The target is a nuclear transport factor 2 family protein from Gammaproteobacteria.

Target sequence: MSLEQRIARLEALEAIRQLKHRYLNACDLKQTEDIADCFAEGEVLIDYGPLGVFRERDSFVALYRELACHARVIDLHHGANPEIELLSEDEAQGRWALWYFNLDGETGATRQLGGFYQDRYRRVGGQWKIVATCFAAHSEVTRS

Starting minibinder sequence: DDKERAIRLLKLARIFKLGAERYLDRNDDDNARNRRNKRKVKSMLRKLNDAIDKAEKGGSDEAAKIFEDILADLFFFI

Co-folded model of the target and the binder:
Amino acid sequence: MSLEQRIARLEALEAIRQLKHRYLNACDLKQTEDIADCFAEGEVLIDYGPLGVFRERDSFVALYRELACHARVIDLHHGANPEIELLSEDEAQGRWALWYFNLDGETGATRQLGGFYQDRYRRVGGQWKIVATCFAAHSEVTRS
Amino acid sequence: DDKERAIRLLKLARIFKLGAERYLDRNDDDNARNRRNKRKVKSMLRKLNDAIDKAEKGGSDEAAKIFEDILADLFFFI
Repeated sequence: MSLEQRIARLEALEAIRQLKHRYLNACDLKQTEDIADCFAEGEVLIDYGPLGVFRERDSFVALYRELACHARVIDLHHGANPEIELLSEDEAQGRWALWYFNLDGETGATRQLGGFYQDRYRRVGGQWKIVATCFAAHSEVTRS
Repeated sequence: DDKERAIRLLKLARIFKLGAERYLDRNDDDNARNRRNKRKVKSMLRKLNDAIDKAEKGGSDEAAKIFEDILADLFFFI
């Protein structure tokens, strides 16, 4: 493997980490255009368990806009401990731990969720995009 | 306007319904967590079908209240 190829791999790993961070931050900050831009156009898989399974980004973002973009919904997604594998120059996969915190801005109730993302990524036009993201919850707690 | 709100609510309800149906079609391991989640989603689907019916019959305020109830239950999974 050439030095140039080794640098390209490190750059891809960093770009994928920034992509996932950008997605989680955009969710927390309710920046729905940024959420959509993290996904590839066309067919994707978004499998968030009981929240639903979606096959294109615009359906998920439309639902997100109506359900989560309220002042009452105060979220923080901490994605951590990524294990990212480059499958080719243009394909990758990753596993991320999630600690999710929600505060109900009207009642003060809190909710927490712990679990893992299993993601797939594709480089499209020089940019890494999410083509599949599947979340499995391991723990959940609500506190009034 | 109320007509535009009803059209938007119907579109969202159908998107949400499709996502929930796809979740129920998954081959999940048979365990207590998955059984509990599937029961919650089946209950949500009944509410979604009711909201769609009410919005189609001109009851957009009633449909919106059903969506608010669904929202209260869902943020546990976001």

All structures and binding effects described here came from computation rather than measurement.

## Mutant 1: V41Y

Binder substitution V41Y gave a predicted loss against the starting design. V41, in helix 2, had rested against P50 in a target loop, whereas the tyrosine mutant could not be placed reliably on the target. The site may have had too little room for an aromatic ring. The starting design remained the current lead.

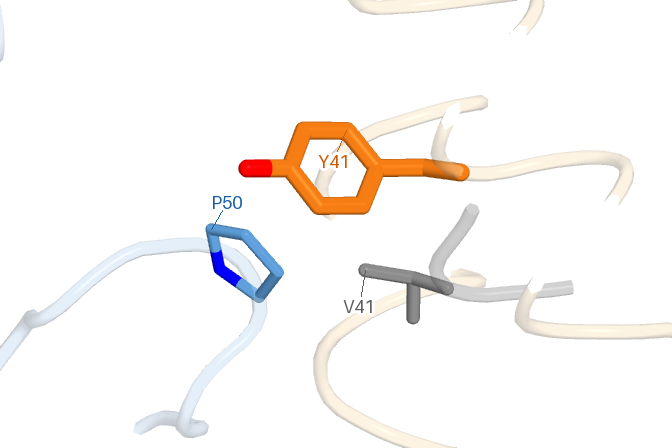
V41Y beside target P50, with the old side chain in gray, the new one in orange and the target in blue. In every panel, a dashed line is a polar contact in that particular model; the description keeps to bonds found in a majority of the models.

## Mutant 2: F76H

F76H produced a large predicted gain and became the current lead. In helix 3, F76 had lain against target R111 and E140, while H76 made a backbone hydrogen bond to R111. Elsewhere, binder R22 gained a salt bridge to target E56, and binder F16 lost touch with target L67. A smaller, more polar ring plausibly suited these charged neighbors better. Since a backbone bond needs no particular side chain, histidine may have helped by letting the chain settle differently.

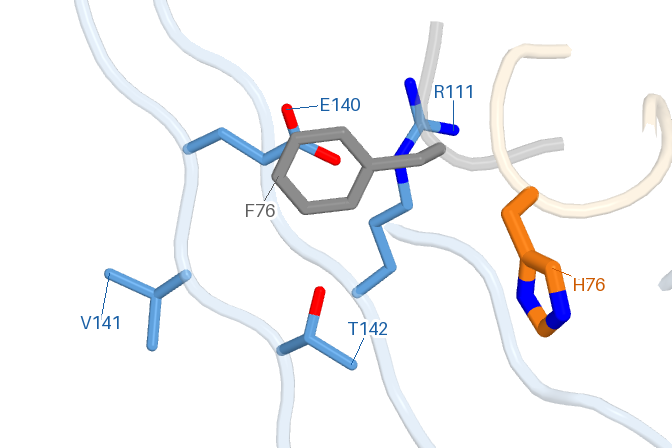
F76H with target R111, E140, V141 and T142.

## Mutant 3: R26V and R33Q

With R26V and R33Q together, predicted binding was much weaker, and the pair was dropped. Binder R26, in the loop after helix 1, had formed a salt bridge with target D47. R33, in helix 2, had hydrogen-bonded to the backbone of target A137. The mutant had no dependable binding position. Valine cannot pair with a carboxylate, which offered a likely explanation, although the two substitutions were not separated.

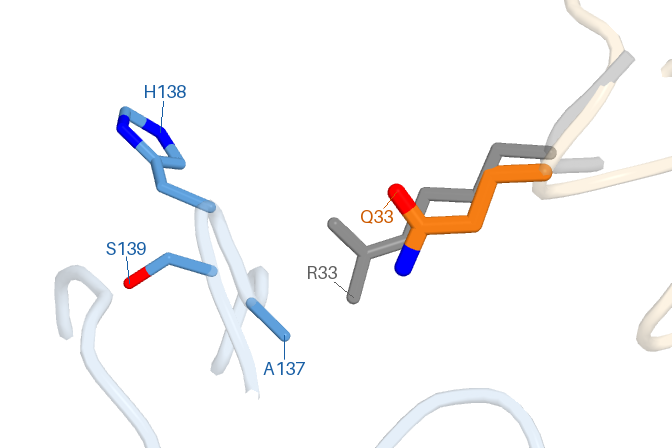
R33Q near target A137, H138 and S139, with the mutant laid onto the earlier design's pose.

## Mutant 4: G19E, Y23F, R33E and F77Y

The predicted effect of G19E, Y23F, R33E and F77Y was strongly negative, so none was kept. In helix 1, G19 had shared a backbone-to-backbone hydrogen bond with target V53; E19 instead formed a salt bridge with target R55. F23 kept the tyrosine's contact with target P50 but not with G49, and E33 lost the bond to target A137. In helix 3, Y77 reached target L113, where F77 had only grazed R111.

The binder shifted, gaining contacts with target E66 through R5 and L9 while losing those of I15 with target S59 and R22 with target V53 and E56. A long side chain at position 19 may have pushed helix 1 off the target strand, but any of the four could have contributed.

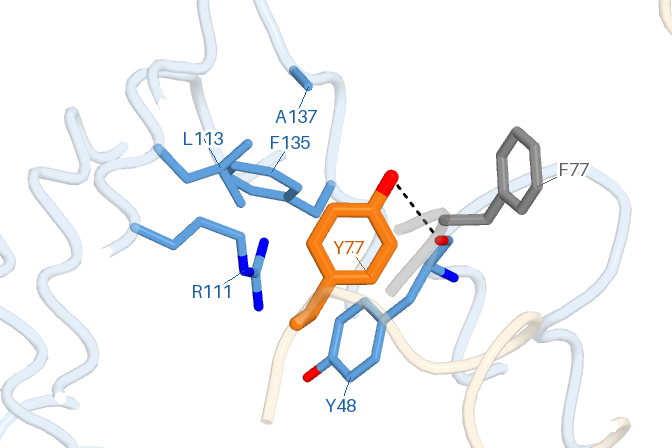
F77Y among target Y48, R111, L113, F135 and A137, with the old binder laid onto the new pose.

## Mutant 5: A20V, Y23F, R33F and I78F

A20V, Y23F, R33F and I78F left predicted binding about the same and were not adopted. V20 in helix 1 stayed at the fringe of the interface, and F23 preserved the contacts with target G49 and P50. F33 leaned on target A137 in place of the hydrogen bond. At the C-terminus, F78 retained target L51 and the backbone bond to R111, added P50, and lost L67 and the bond to Y100. Binder R36 gained a salt bridge to target E140, while binder R22 traded its bridge to E56 for a bond to the V53 backbone. Barring compensation, neither the Y23 hydroxyl nor the R33 charge seemed essential.

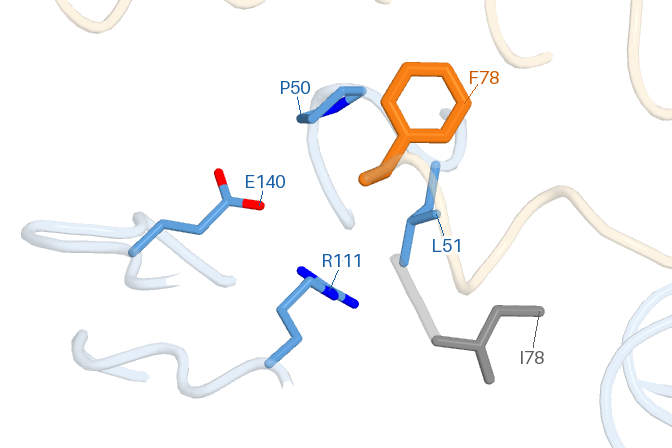
I78F with target P50, L51, R111 and E140, with the old binder laid onto the new pose.

## Mutant 6: M44R

M44R made predicted binding stronger, and the mutant took over as the current lead. M44, in helix 2, had made no lasting contact with the target, but R44 hydrogen-bonded to the backbone of target P50. Binder F77 also gained a backbone bond to target R111. Arginine is long and can donate hydrogen bonds to a carbonyl, which probably let it secure a loop that methionine could not.

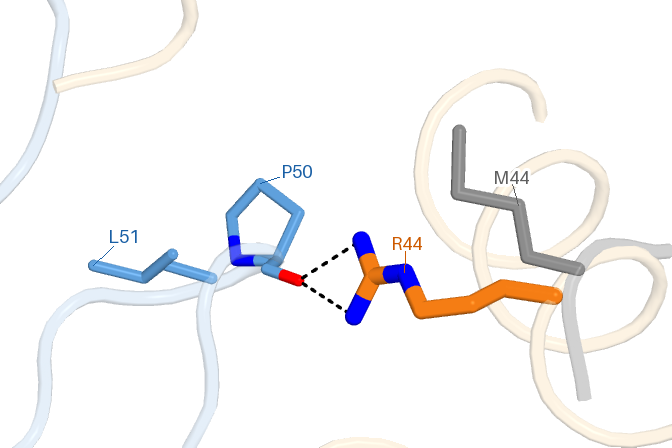
M44R beside target P50 and L51.

## Mutant 7: R26I and L74I

Combining R26I with L74I brought a large predicted loss, and the current lead stood. I26 touched target V53 but gave up the salt bridge to D47. In helix 3, L74 had sat against target L67, whereas I74 only brushed target L51. As in mutant 3, removing R26 accompanied a steep decline, suggesting that the charge pair mattered. The lost hydrophobic contact at position 74 could also have been responsible.

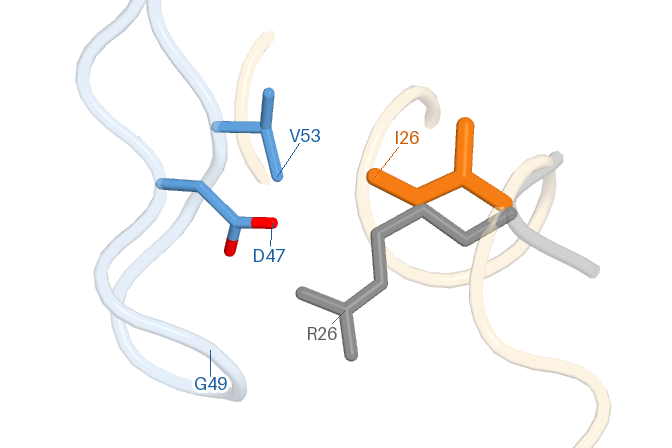
R26I with target D47, G49 and V53.

## Mutant 8: L12I and G19A

For L12I and G19A, both in helix 1, the predicted effect was positive, and both were carried forward. I12 kept the leucine's contacts with target A62 and E66 and added L63. A19 preserved the backbone bond to target V53 while fitting against G52 and F54. Binder F16 picked up target L51, and binder F75 left target V73. Alanine favors a helix more than glycine does, and its methyl group may have filled a small gap without displacing the backbone. Neither substitution was tested alone.

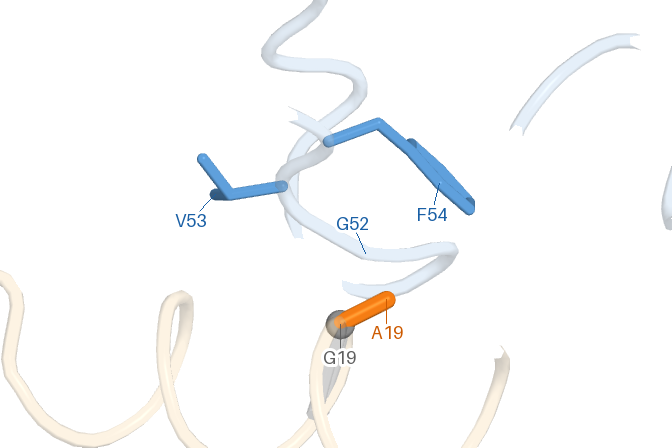
G19A against target G52, V53 and F54.

## Mutant 9: N37D and F77H

N37D with F77H was predicted to be roughly neutral and was set aside. In helix 2, D37 touched target P50 just as asparagine had. F77 had by then been lying against target P50 and L51, and H77 held neither, although binder F75 regained target V73. The phenylalanine contacts therefore appeared dispensable, or were offset.

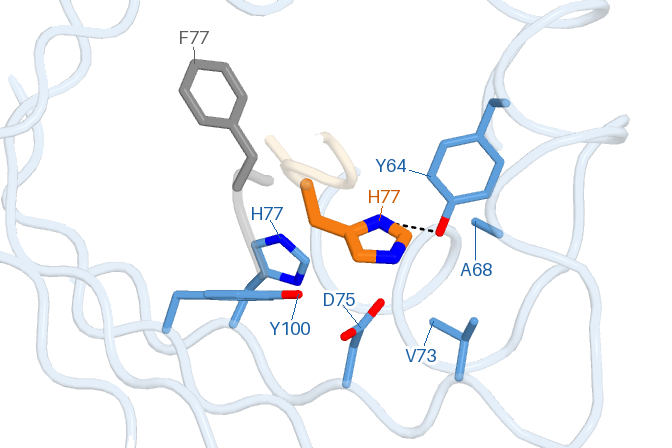
F77H with target Y64, A68, V73, D75, H77 and Y100, with the old binder laid onto the new pose.

## Mutant 10: I78F

On its own, I78F made little difference to predicted binding, and the current lead was retained. I78 had contacted target L51 and made a backbone bond to R111. F78 reached both L51 and L67, with its backbone bond going to target Y100 instead. The wider hydrophobic contact gave no evident advantage in this setting.

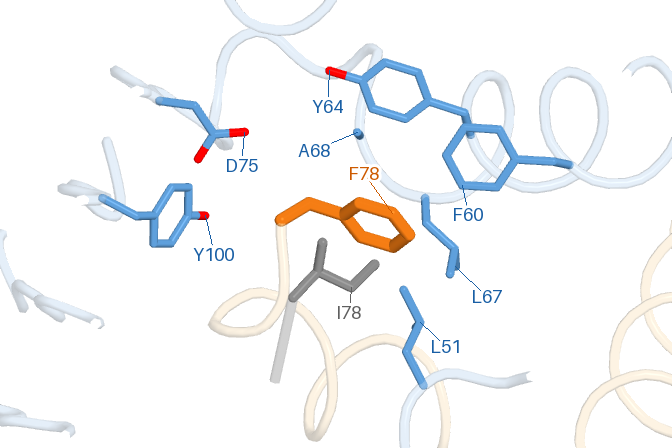
I78F among target L51, F60, Y64, L67, A68, D75 and Y100.

## Mutant 11: R22N, L71K, F75K and I78F

R22N, L71K, F75K and I78F together yielded a predicted gain and formed the new current lead. In helix 1, R22 had bridged to target E56 but also sat near the like charge of target R55. N22 removed both interactions and hydrogen-bonded to the backbone of target V53. In helix 3, K71 kept the leucine's contact with target L67 and added a salt bridge to E66, a dual role suited to lysine's long hydrocarbon stem and charged tip. F75 had only skimmed target N102, and K75 had no regular partner. F78 nestled among target L51, L63, Y64 and L67, with backbone bonds to both Y100 and R111.

The pose moved. Binder F16 and F67 reached target E66, and binder Y23 reached V53. Lost were the bridge from binder R8 to target E66 and the contacts of I12 with target A62 and F16 with target L51. Because I78F alone had been neutral, the gain presumably needed at least one of the other substitutions.

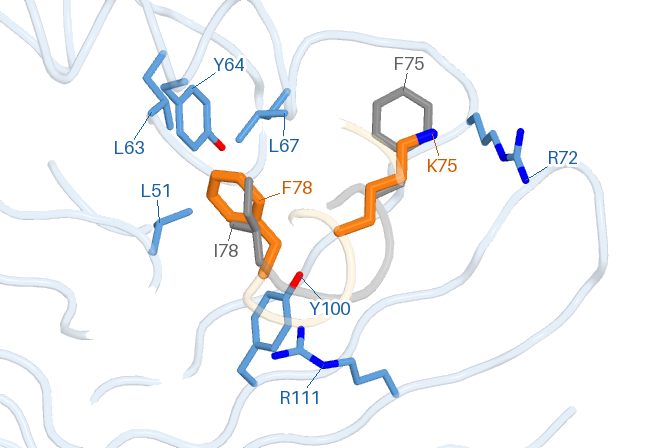
I78F and F75K with target L51, L63, Y64, L67, R72, Y100 and R111.

## Mutant 12: N37D and F77H

On the new lead, N37D and F77H left predicted binding essentially unchanged and were not kept. D37 stayed against target P50. H77 exchanged the contacts with target P50 and L51 for a faint one with R111, while binder F78 added target A68. Position 77 again seemed tolerant.

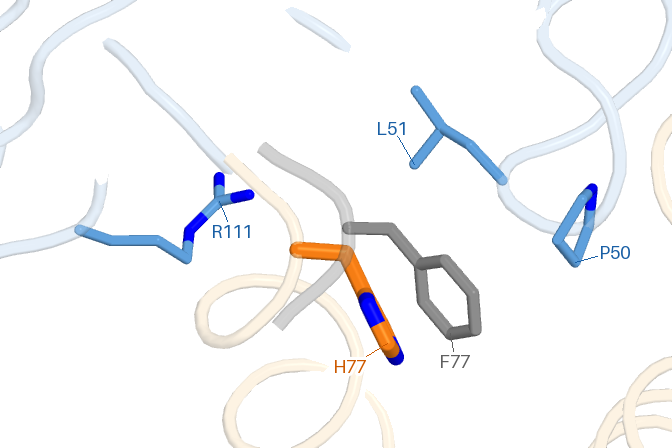
F77H near target P50, L51 and R111.

## Mutant 13: A19V, N22Y, F67I and K71S

A large predicted loss followed A19V, N22Y, F67I and K71S, and all were discarded. No trustworthy pose emerged. In the lead, A19 and N22 had bonded to the backbone of target V53, while F67 and K71 in helix 3 had engaged target E66. Valine and tyrosine may have crowded the close approach to the strand, and serine could not replace the lysine's salt bridge. The individual effects remained unresolved.

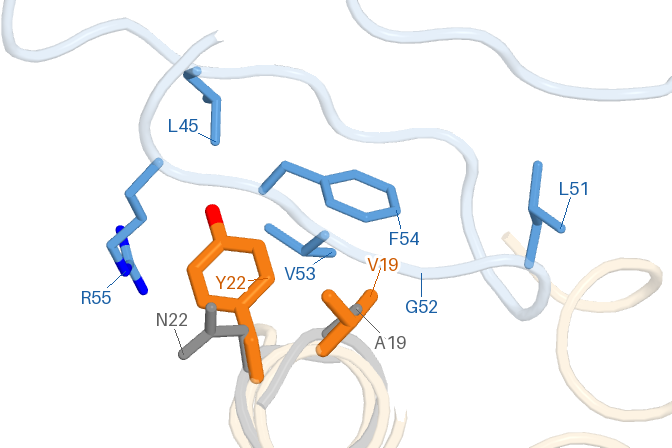
N22Y and A19V near target L51, G52, V53, F54 and R55, with the mutant laid onto the earlier design's pose.

## Mutant 14: D25E and F77H

D25E and F77H had no clear predicted effect, leaving the current lead in place. In helix 1, D25 had been largely clear of the target, and the longer E25 came only marginally into contact with target R55. H77 once more let go of target P50 and L51 without apparent cost.

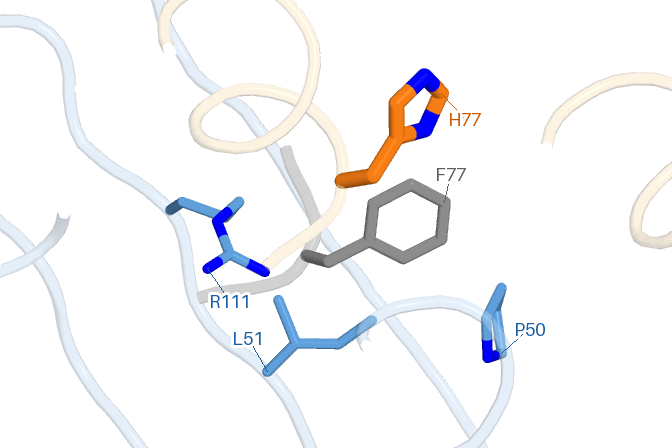
F77H alongside target P50, L51 and R111.

## Mutant 15: R44V

Predicted binding was weaker with R44V, so arginine stayed. Valine lost the hydrogen bond to the target P50 backbone and found no replacement. Binder F16 also slipped from target E66 and L67, and Y23 from target V53, although I12 regained target A62. Together with mutant 6, this suggested that R44 helped seat the binder as a whole.

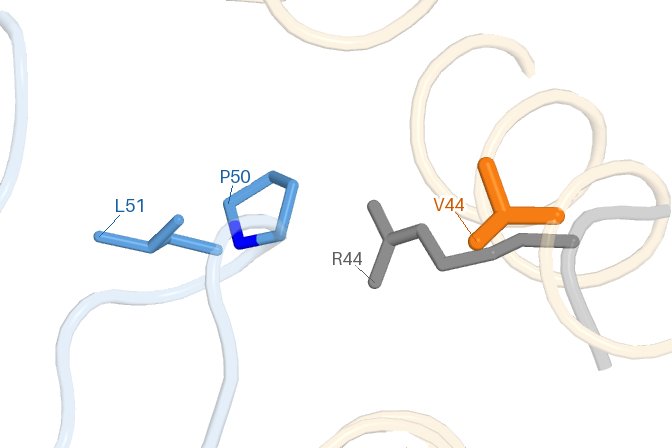
R44V beside target P50 and L51.

## Mutant 16: L18A

L18A registered as neither a predicted gain nor a loss and was not carried forward. At this helix 1 position, both leucine and alanine made only glancing contact with target V53, and binder N22 added a contact with target R55. The leucine apparently contributed little to the interface.

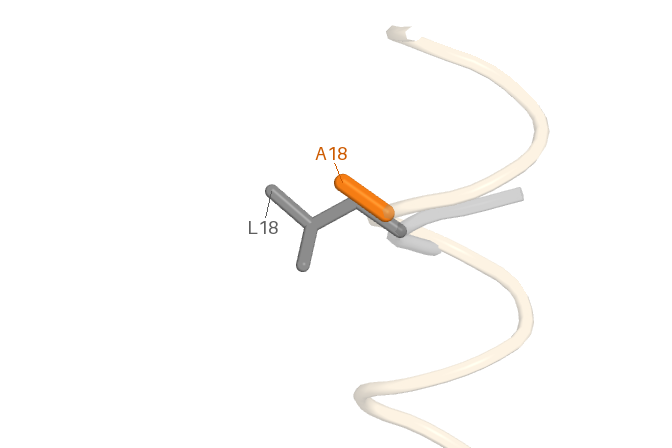
L18A, with no target residue close enough to be drawn.

## Mutant 17: N37D

N37D alone was neutral for predicted binding, and the current lead was unchanged. Asparagine and aspartate both rested against target P50. Their similar shapes probably mattered more than charge beside this uncharged residue.

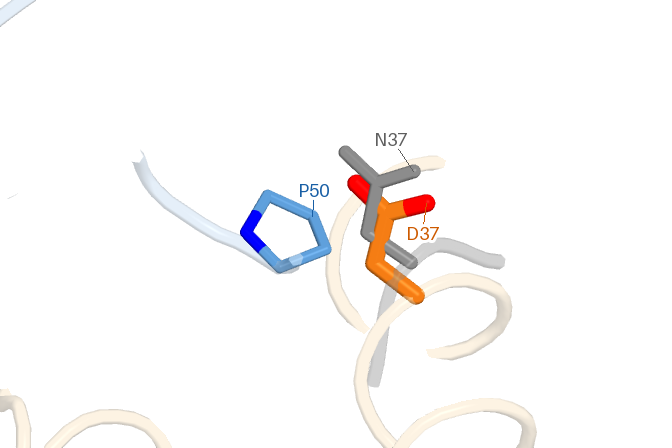
N37D beside target P50.

## The final design and the target's preferences

The best design was mutant 11, which carried L12I, G19A, R22N, M44R, L71K, F75K, F76H and I78F. Its predicted binding was much stronger than that of the starting design, and its interface was modelled with confidence.

Final sequence: DDKERAIRLLKIARIFKLAAENYLDRNDDDNARNRRNKRKVKSRLRKLNDAIDKAEKGGSDEAAKIFEDIKADLKHFF

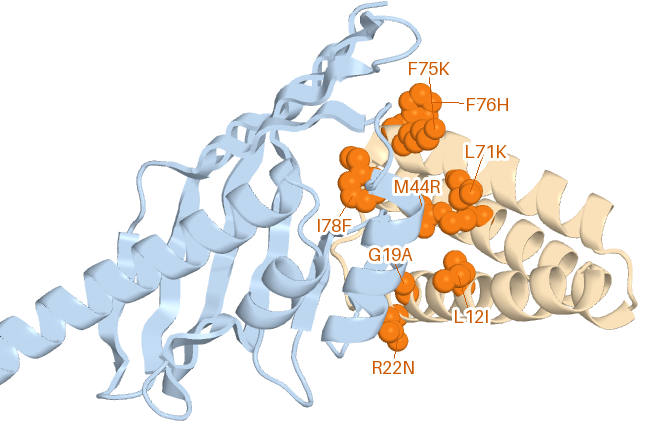
The whole final complex, with the target in pale blue, the binder in pale orange and side chains that differ from the start as orange spheres.

The predictions favored a close approach of helix 1 to target G52, V53 and F54, with alanine at binder position 19 and asparagine at 22 bonding to the V53 backbone. Around target P50, they favored an aromatic ring at 23, a compact residue such as valine at 41, and arginine at 44 to reach the backbone. The target surface formed by L51, L63, Y64 and L67 was met by hydrophobic binder residues F16, L74 and F78, with I12 and I15 along the same target helix.

Among polar contacts, the favored designs placed binder R26 against target D47 and K71 against target E66, though neither was tested alone. Histidine was strongly preferred to phenylalanine at 76, beside target R111. Binder positions 18, 25, 37 and 77 tolerated the neutral substitutions described above and looked less important.

The predictions argued most directly against tyrosine at 41 and against giving up R44. From combined substitutions only, they also cautioned against hydrophobic replacements for R26 and against anything larger than alanine at 19.